Target: ribosomal processing cysteine protease Prp, from Enterococcus.

Target sequence: MIKATFKKNDDYFSSITMNGHAQFSEKGTDIVCAGVSALFITIINELSGEVGVTNSENGQTISFEPTRKNAILLTTLLHGLESIEMQYPENVCVEVIE

Starting antibody Fv, numbered sequentially along each chain: VH: EVQLVESGGGLVQPGGSLRLSCAASGFTSSSYISHWVRQAPGKGLEWVASIVTRSGRTYYADSVKGRFTISADTSKNTAYLQMNSLRAEDTAVYYCARKNPDPDGGAALAYWGQGTLVTVSS VL: DIQMTQSPSSLSASVGDRVTITCRASQSIIDNLAWYQQKPGKAPKLLIYSASNLQSGVPSRFSGSRSGTDFTLTISSLQPEDFATYYCQQILRPPLTFGQGTKVEIK

A model of the two together, with the target as the first chain:
């Protein structure tokens, strides 16, 4: 089960936390996990400005500056994960918190 | 046998409230997405709201955002649509719908209820 | 938001005719499109999912196809029970928008 949590401050995203991401290293036995990993990695590698990475028992948190480019990237990531959630609601869970 | 049954429709004045229910039976998964789709008399289909039951994540059409609240009770296999501040343009048959639980069916709405009529008139 | 533009809004046809209905998405949705049939006073019925896959129990005279953002529902030989209104819907992500519908009437 992959859980993606977007933190929204007012009208912009300030972080995303991915839980269950470490399961992708389990040899790609789930194509849904592989697709989520590819999307996530692609998006976070394009973030601009200062980017923080924090690992915890709740997963990996990526924090970033609220630039226009990063806002587009995070909206793109959100839309992609929502599309996967629509097809695989048992495998992917998307949350937006404030 | 898979079945969705809507209830709670009726006649209400503008500014009033109604709560619709969608009772589901024959589904084996507790993790699902419930949808509400409405159809005004003589008009087309309009998606209204969705809820992902596992996360509680909700989605709303702009036309109802802030006035309608979708919820679910997974122990009763029932979804709800709380409709507040009703307007004449909310007059429609309201359908609940779900995707086929088989992933091969995609996100398409394979199951529909019979619909419940909501009339908003002074 | 992804808009679906459906055409024509209505058409008249005879039993046995080949009928084609089109739907255009305002941006790429790949194959994330469904087609529905609705008869008066009834709930919609799923015909096609994932642009081209026939739903179980739907007659083989129905087919769906995609070219880029253009989607087509085809009825190869129209039958009396096929006079109905047809809707497309993008199923990629919310808002899960429908086309405005195409009413198929007897000529």

All structures and binding effects described here were predicted by computation, not measured in experiments.

## Mutant 1

The edits were heavy V52→K and S55→F, both in CDR-H2. In the starting design, which served as the reference, V52 lay against target E85 and S55 against target C93. Predicted binding was weaker. The mutant could not be placed reliably on the target, so its contacts were unknown. The larger side chains may have crowded this patch, but their effects could not be separated.

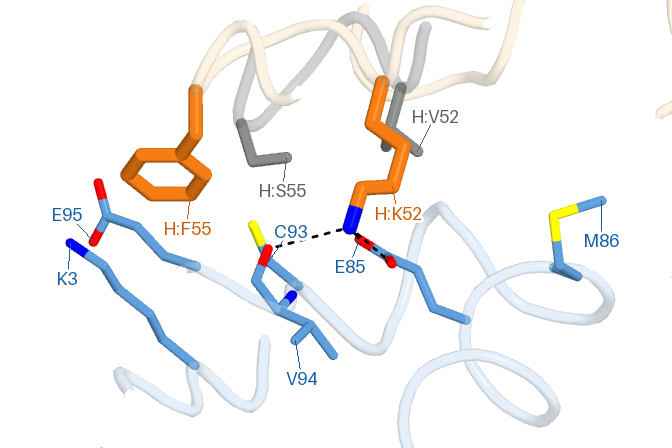
Heavy V52→K and S55→F near target E85 and C93, with old side chains in gray, new ones in orange and target residues in blue. Throughout, dashed lines are the polar contacts of just the one model drawn; the text goes by what most predictions agree on, which may be fewer bonds.

## Mutant 2

Heavy S31→A was paired with heavy Y59→D. S31 grazed target P89 and E90, while Y59 rested on target E82 and M86 and hydrogen-bonded to E85. The modelled interaction got weaker, and no dependable pose emerged. A plausible cause was the exchange of an aromatic ring for a negative charge beside the target's glutamates.

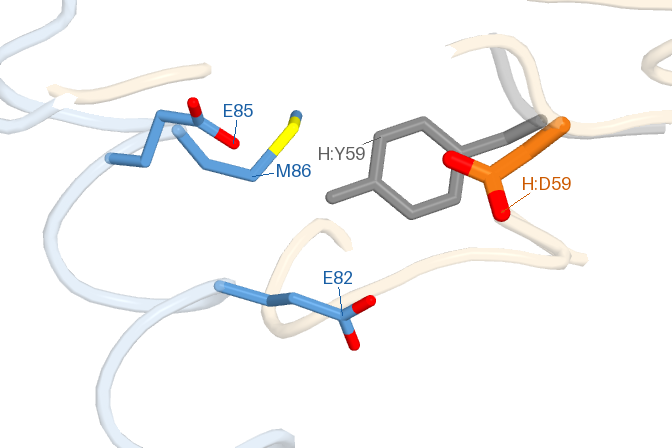
Heavy Y59→D with target E82, E85 and M86.

## Mutant 3

This mutant combined heavy K99→S with light R93→V. K99 brushed target M86 and Q87, and R93 lay along target H79 and hydrogen-bonded to it. Predicted binding was much weaker. The complex was too uncertain to show new contacts, and either edit could have been responsible.

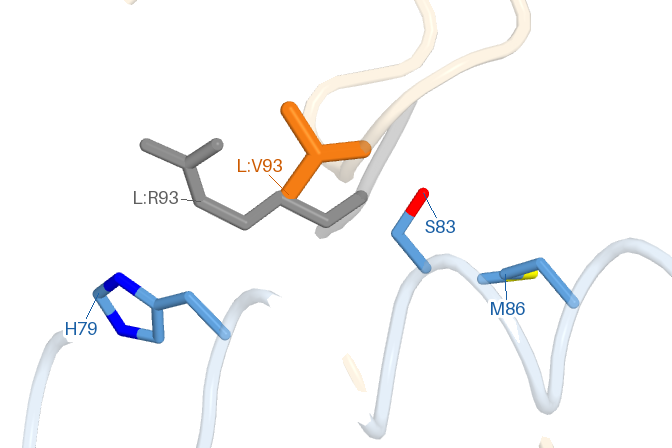
Light R93→V with target H79, S83 and M86.

## Mutant 4

Light R93→K, made alone, replaced the arginine at target H79 with another positive residue. The modelled interaction became much weaker, with no trustworthy pose. Positive charge was evidently not enough here, and the way the side chain fitted against the histidine may have mattered more.

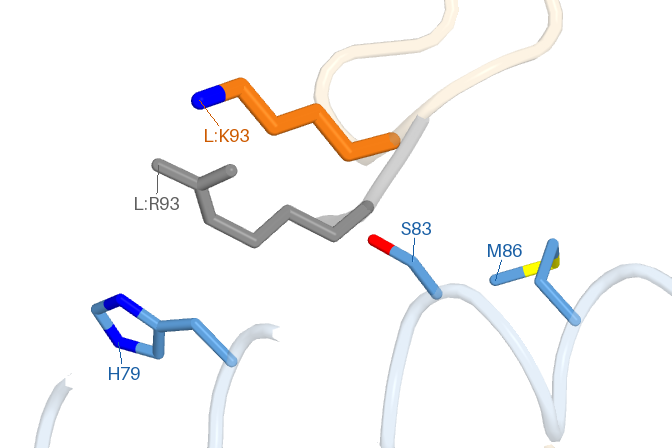
Light R93→K with target H79, S83 and M86.

## Mutant 5

The edits were heavy I33→R and Y59→R. I33 sat against target M86 and P89, and Y59 contacted target E82, E85 and M86. Predicted binding came out far weaker, and the binder's placement was unresolved. Although nearby glutamates might attract arginine, putting a charge on a nonpolar patch or losing the tyrosine probably cost more.

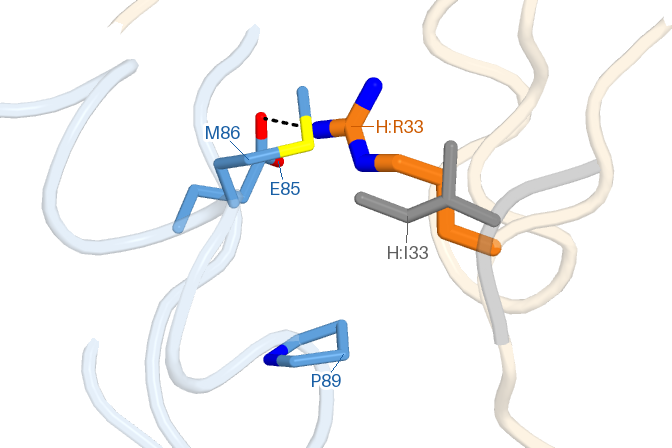
Heavy I33→R with target E85, M86 and P89.

## Mutant 6

Light L92→T and R93→I changed neighbours in CDR-L3. L92 touched target S83 and hydrogen-bonded to it through its own backbone, while R93 engaged target H79. Predicted binding was about the same, so the reference stayed.

T92 only skimmed target S83 and M86, and I93 kept contact with H79 without a hydrogen bond. Heavy R54, K99 and D104 gained contacts with target C93, P89 and K27, respectively, and heavy Y59 lost its bond to target E85. Arginine was thus replaceable in this pairing, perhaps because isoleucine fitted well enough or the other changes compensated.

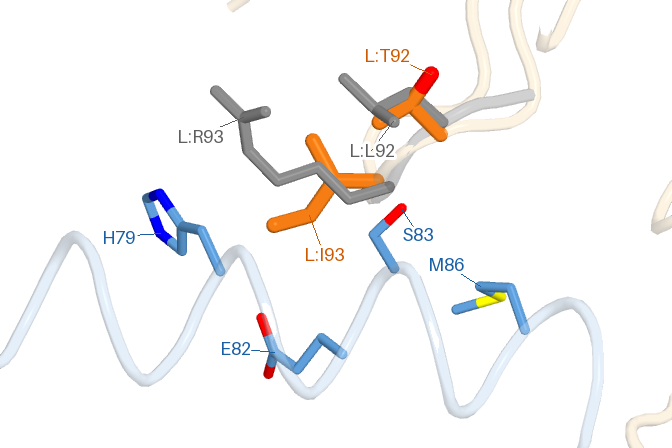
Light L92→T and R93→I with target H79, E82, S83 and M86.

## Mutant 7

Light I30→S and I91→V shortened residues in CDR-L1 and CDR-L3, neither of which touched the target consistently. The modelled interaction got stronger, and this mutant became the reference. S30 still made no steady contact, and V91 just reached target M86. These contacts did not explain the gain, though the loops may have settled more comfortably.

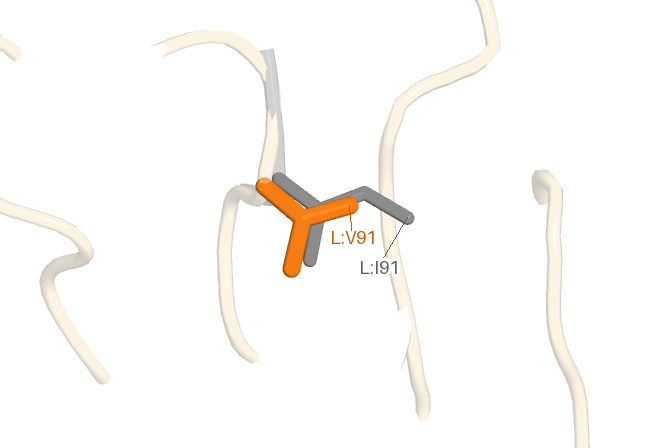
Light I91→V, with no target residue close enough to be drawn.

## Mutant 8

Heavy A107→I enlarged a CDR-H3 residue that rested on target M86. Predicted binding was weaker than for the new reference. I107 touched both M86 and Q87 of the target, so the added contact did not help. A bulky, branched side chain probably fitted this space less well than a methyl group.

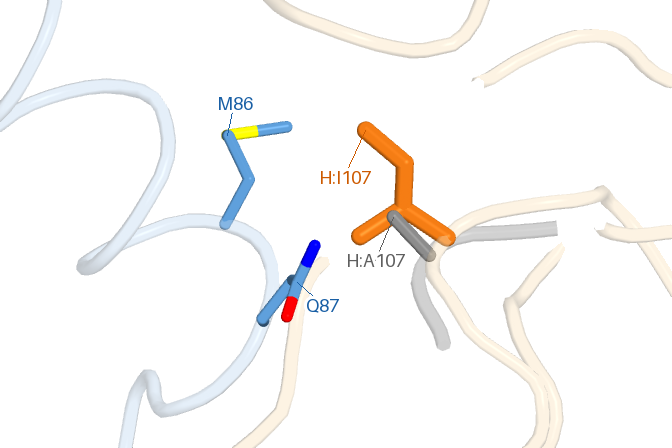
Heavy A107→I with target M86 and Q87.

## Mutant 9

Heavy S55→H came with light P94→D. S55 contacted target C93, and P94 lay against target M86. The modelled interaction got much weaker, leaving no reliable pose. A carboxylate beside the nonpolar methionine and near target E82 was a likely liability, although the larger histidine may also have contributed.

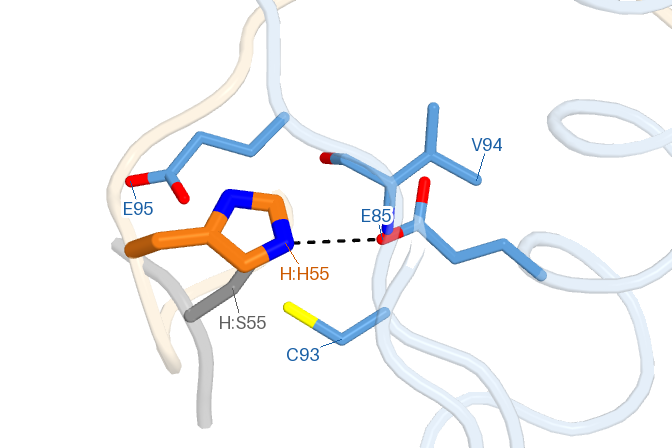
Heavy S55→H with target E85, C93, V94 and E95.

## Mutant 10

Light P94→M changed the same proline at target M86, this time alone. Predicted binding was stronger, and the edit was carried into the reference.

M94 kept the contact with target M86, and its flexible, nonpolar side chain probably covered it better. Heavy Y59 moved its hydrogen bond from target E85 to E82 while losing its packing against E82. Heavy R54 replaced heavy S55 against target C93, and heavy S29 gained packing against target E90. These shifts may have supplied part of the gain.

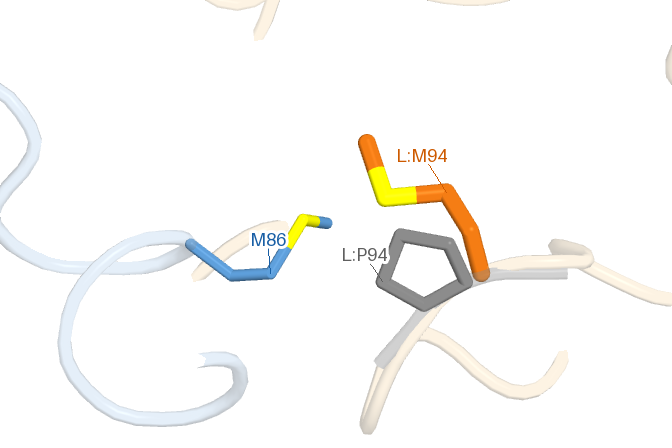
Light P94→M with target M86.

## Mutant 11

The edits were heavy Y32→D and G106→R. Y32 made only glancing contact with target P89, as did G106 with target Q87. Predicted binding was far weaker.

Neither new residue held a contact with the target. Most of the shifts seen in mutant 10 reversed, and heavy K99 gained contact with target P89. The tyrosine or the glycine may have supported the shape of its loop despite touching the target so little.

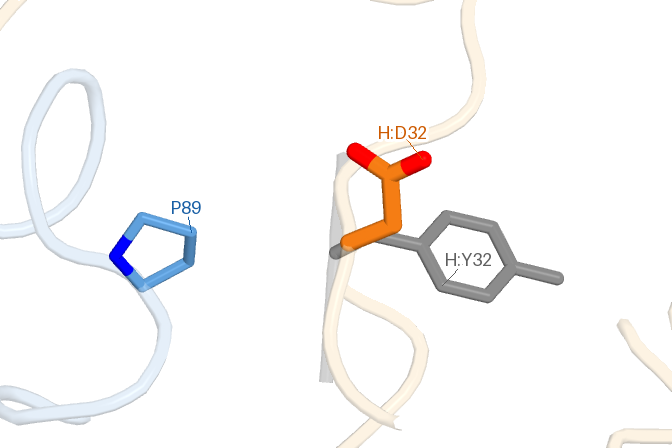
Heavy Y32→D with target P89.

## Mutant 12

Heavy S31→A was made alone, at a serine that now lay against target E90. The modelled interaction was essentially unchanged, and the edit was not kept. A31 made the same contact, suggesting that the hydroxyl added little.

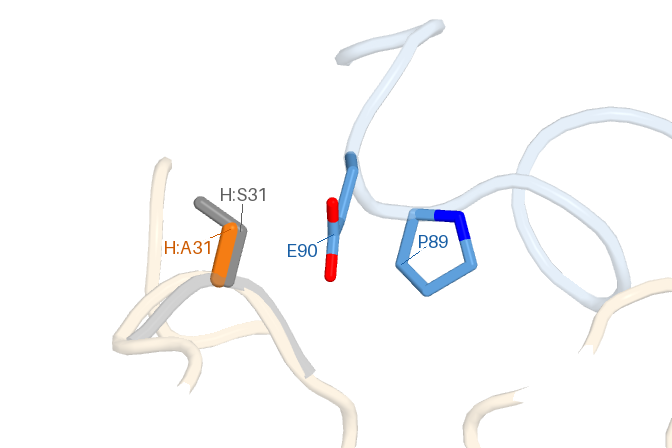
Heavy S31→A with target P89 and E90.

## Mutant 13

Light R93→N and L96→D replaced residues that leaned on target H79 and M86, respectively. The result was much weaker predicted binding, with no pose certain enough to interpret. As in mutant 9, an aspartate had replaced a nonpolar partner of target M86, which was probably costly, but N93 could have shared the blame.

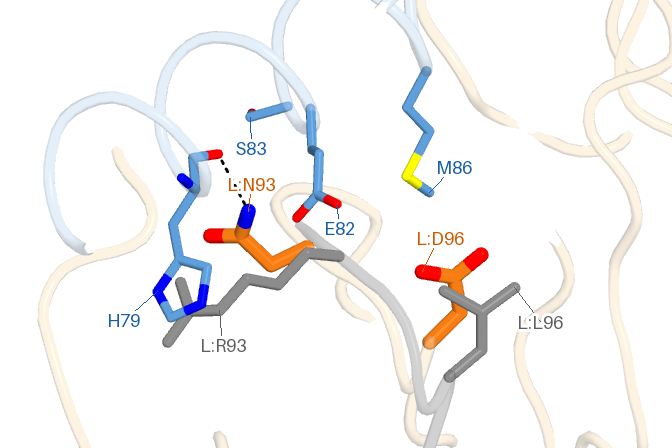
Light R93→N and L96→D with target H79, E82, S83 and M86.

## Mutant 14

Heavy S31→A was combined with light M94→W. S31 touched target E90, and M94 touched target M86. The modelled interaction grew stronger, and both edits entered the reference.

A31 stayed against target E90, while W94 spanned target E82 and M86, and heavy Y59 regained its packing against E82. Since S31→A alone had made no clear difference, the tryptophan was the likely source of the gain, its broad ring covering more of the target helix.

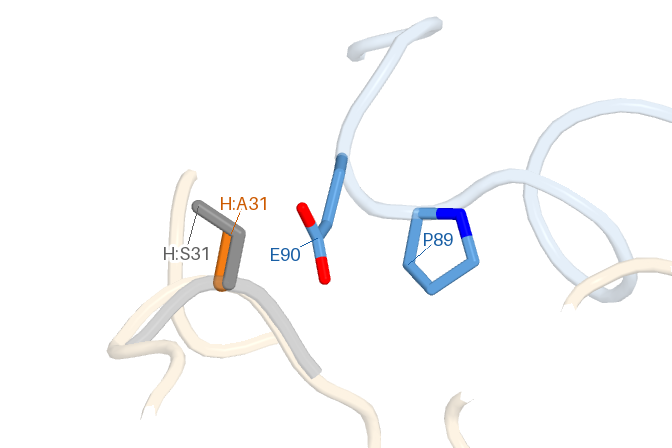
Heavy S31→A beside target P89 and E90.

## Mutant 15

Heavy Y59→M replaced the tyrosine that lay against target E82 and hydrogen-bonded to it. Predicted binding became much weaker.

M59 had no steady contact with the target, and light L92 lost its backbone bond to target S83. New contact between heavy S55 and target E95 and a hydrogen bond from light R93 to target H79 did not compensate. The position appeared to need tyrosine's ring, its hydroxyl or both.

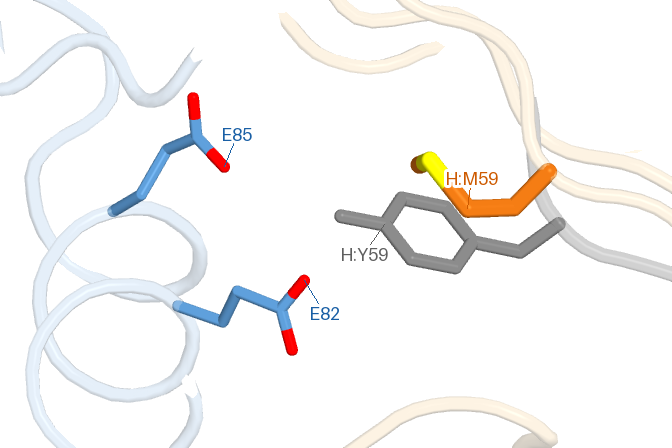
Heavy Y59→M with target E82 and E85.

## Final design

Mutant 14 was the best overall, with much stronger predicted binding than the start and a confidently modelled interface. It carried heavy S31→A and light I30→S, I91→V and P94→W.

Final sequence: VH: EVQLVESGGGLVQPGGSLRLSCAASGFTSSAYISHWVRQAPGKGLEWVASIVTRSGRTYYADSVKGRFTISADTSKNTAYLQMNSLRAEDTAVYYCARKNPDPDGGAALAYWGQGTLVTVSS VL: DIQMTQSPSSLSASVGDRVTITCRASQSISDNLAWYQQKPGKAPKLLIYSASNLQSGVPSRFSGSRSGTDFTLTISSLQPEDFATYYCQQVLRWPLTFGQGTKVEIK

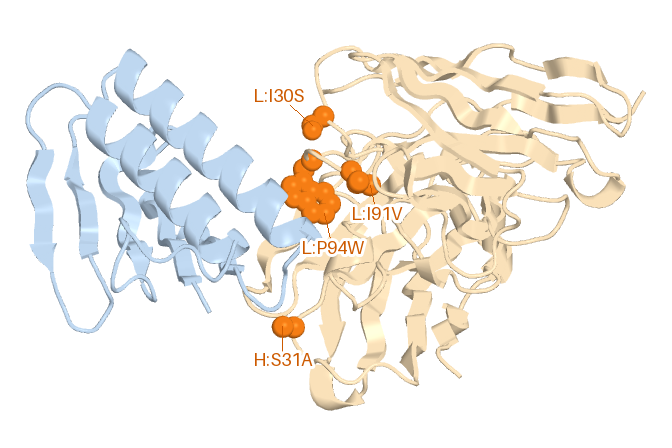
The whole final complex, with the target in pale blue, the binder in pale orange and side chains that differ from the start as orange spheres.

## What the target wanted

The predictions favored nonpolar side chains around target M86, supplied by heavy I33 and A107 and light W94 and L96. The preferred size depended on position: tryptophan did best at light 94, whereas alanine beat isoleucine at heavy 107.

Polar contacts surrounded this patch. Target E82 took a hydrogen bond from heavy Y59, where tyrosine was favored, and a salt bridge from heavy R57. Heavy S29 and R54 bonded to target E90, heavy K99 and light N32 to target Q87, and the light L92 backbone to target S83, though none of these, nor R57, was tested alone. Against target H79, light 93 accepted arginine, or isoleucine alongside T92, but not lysine. Smaller residues at light 30 and 91 helped as a pair.

The predictions argued against replacing heavy Y59. On the less certain evidence of paired edits, they also disfavored new charges around target M86, larger residues at heavy 52 and 55, and charged replacements for heavy Y32 and G106.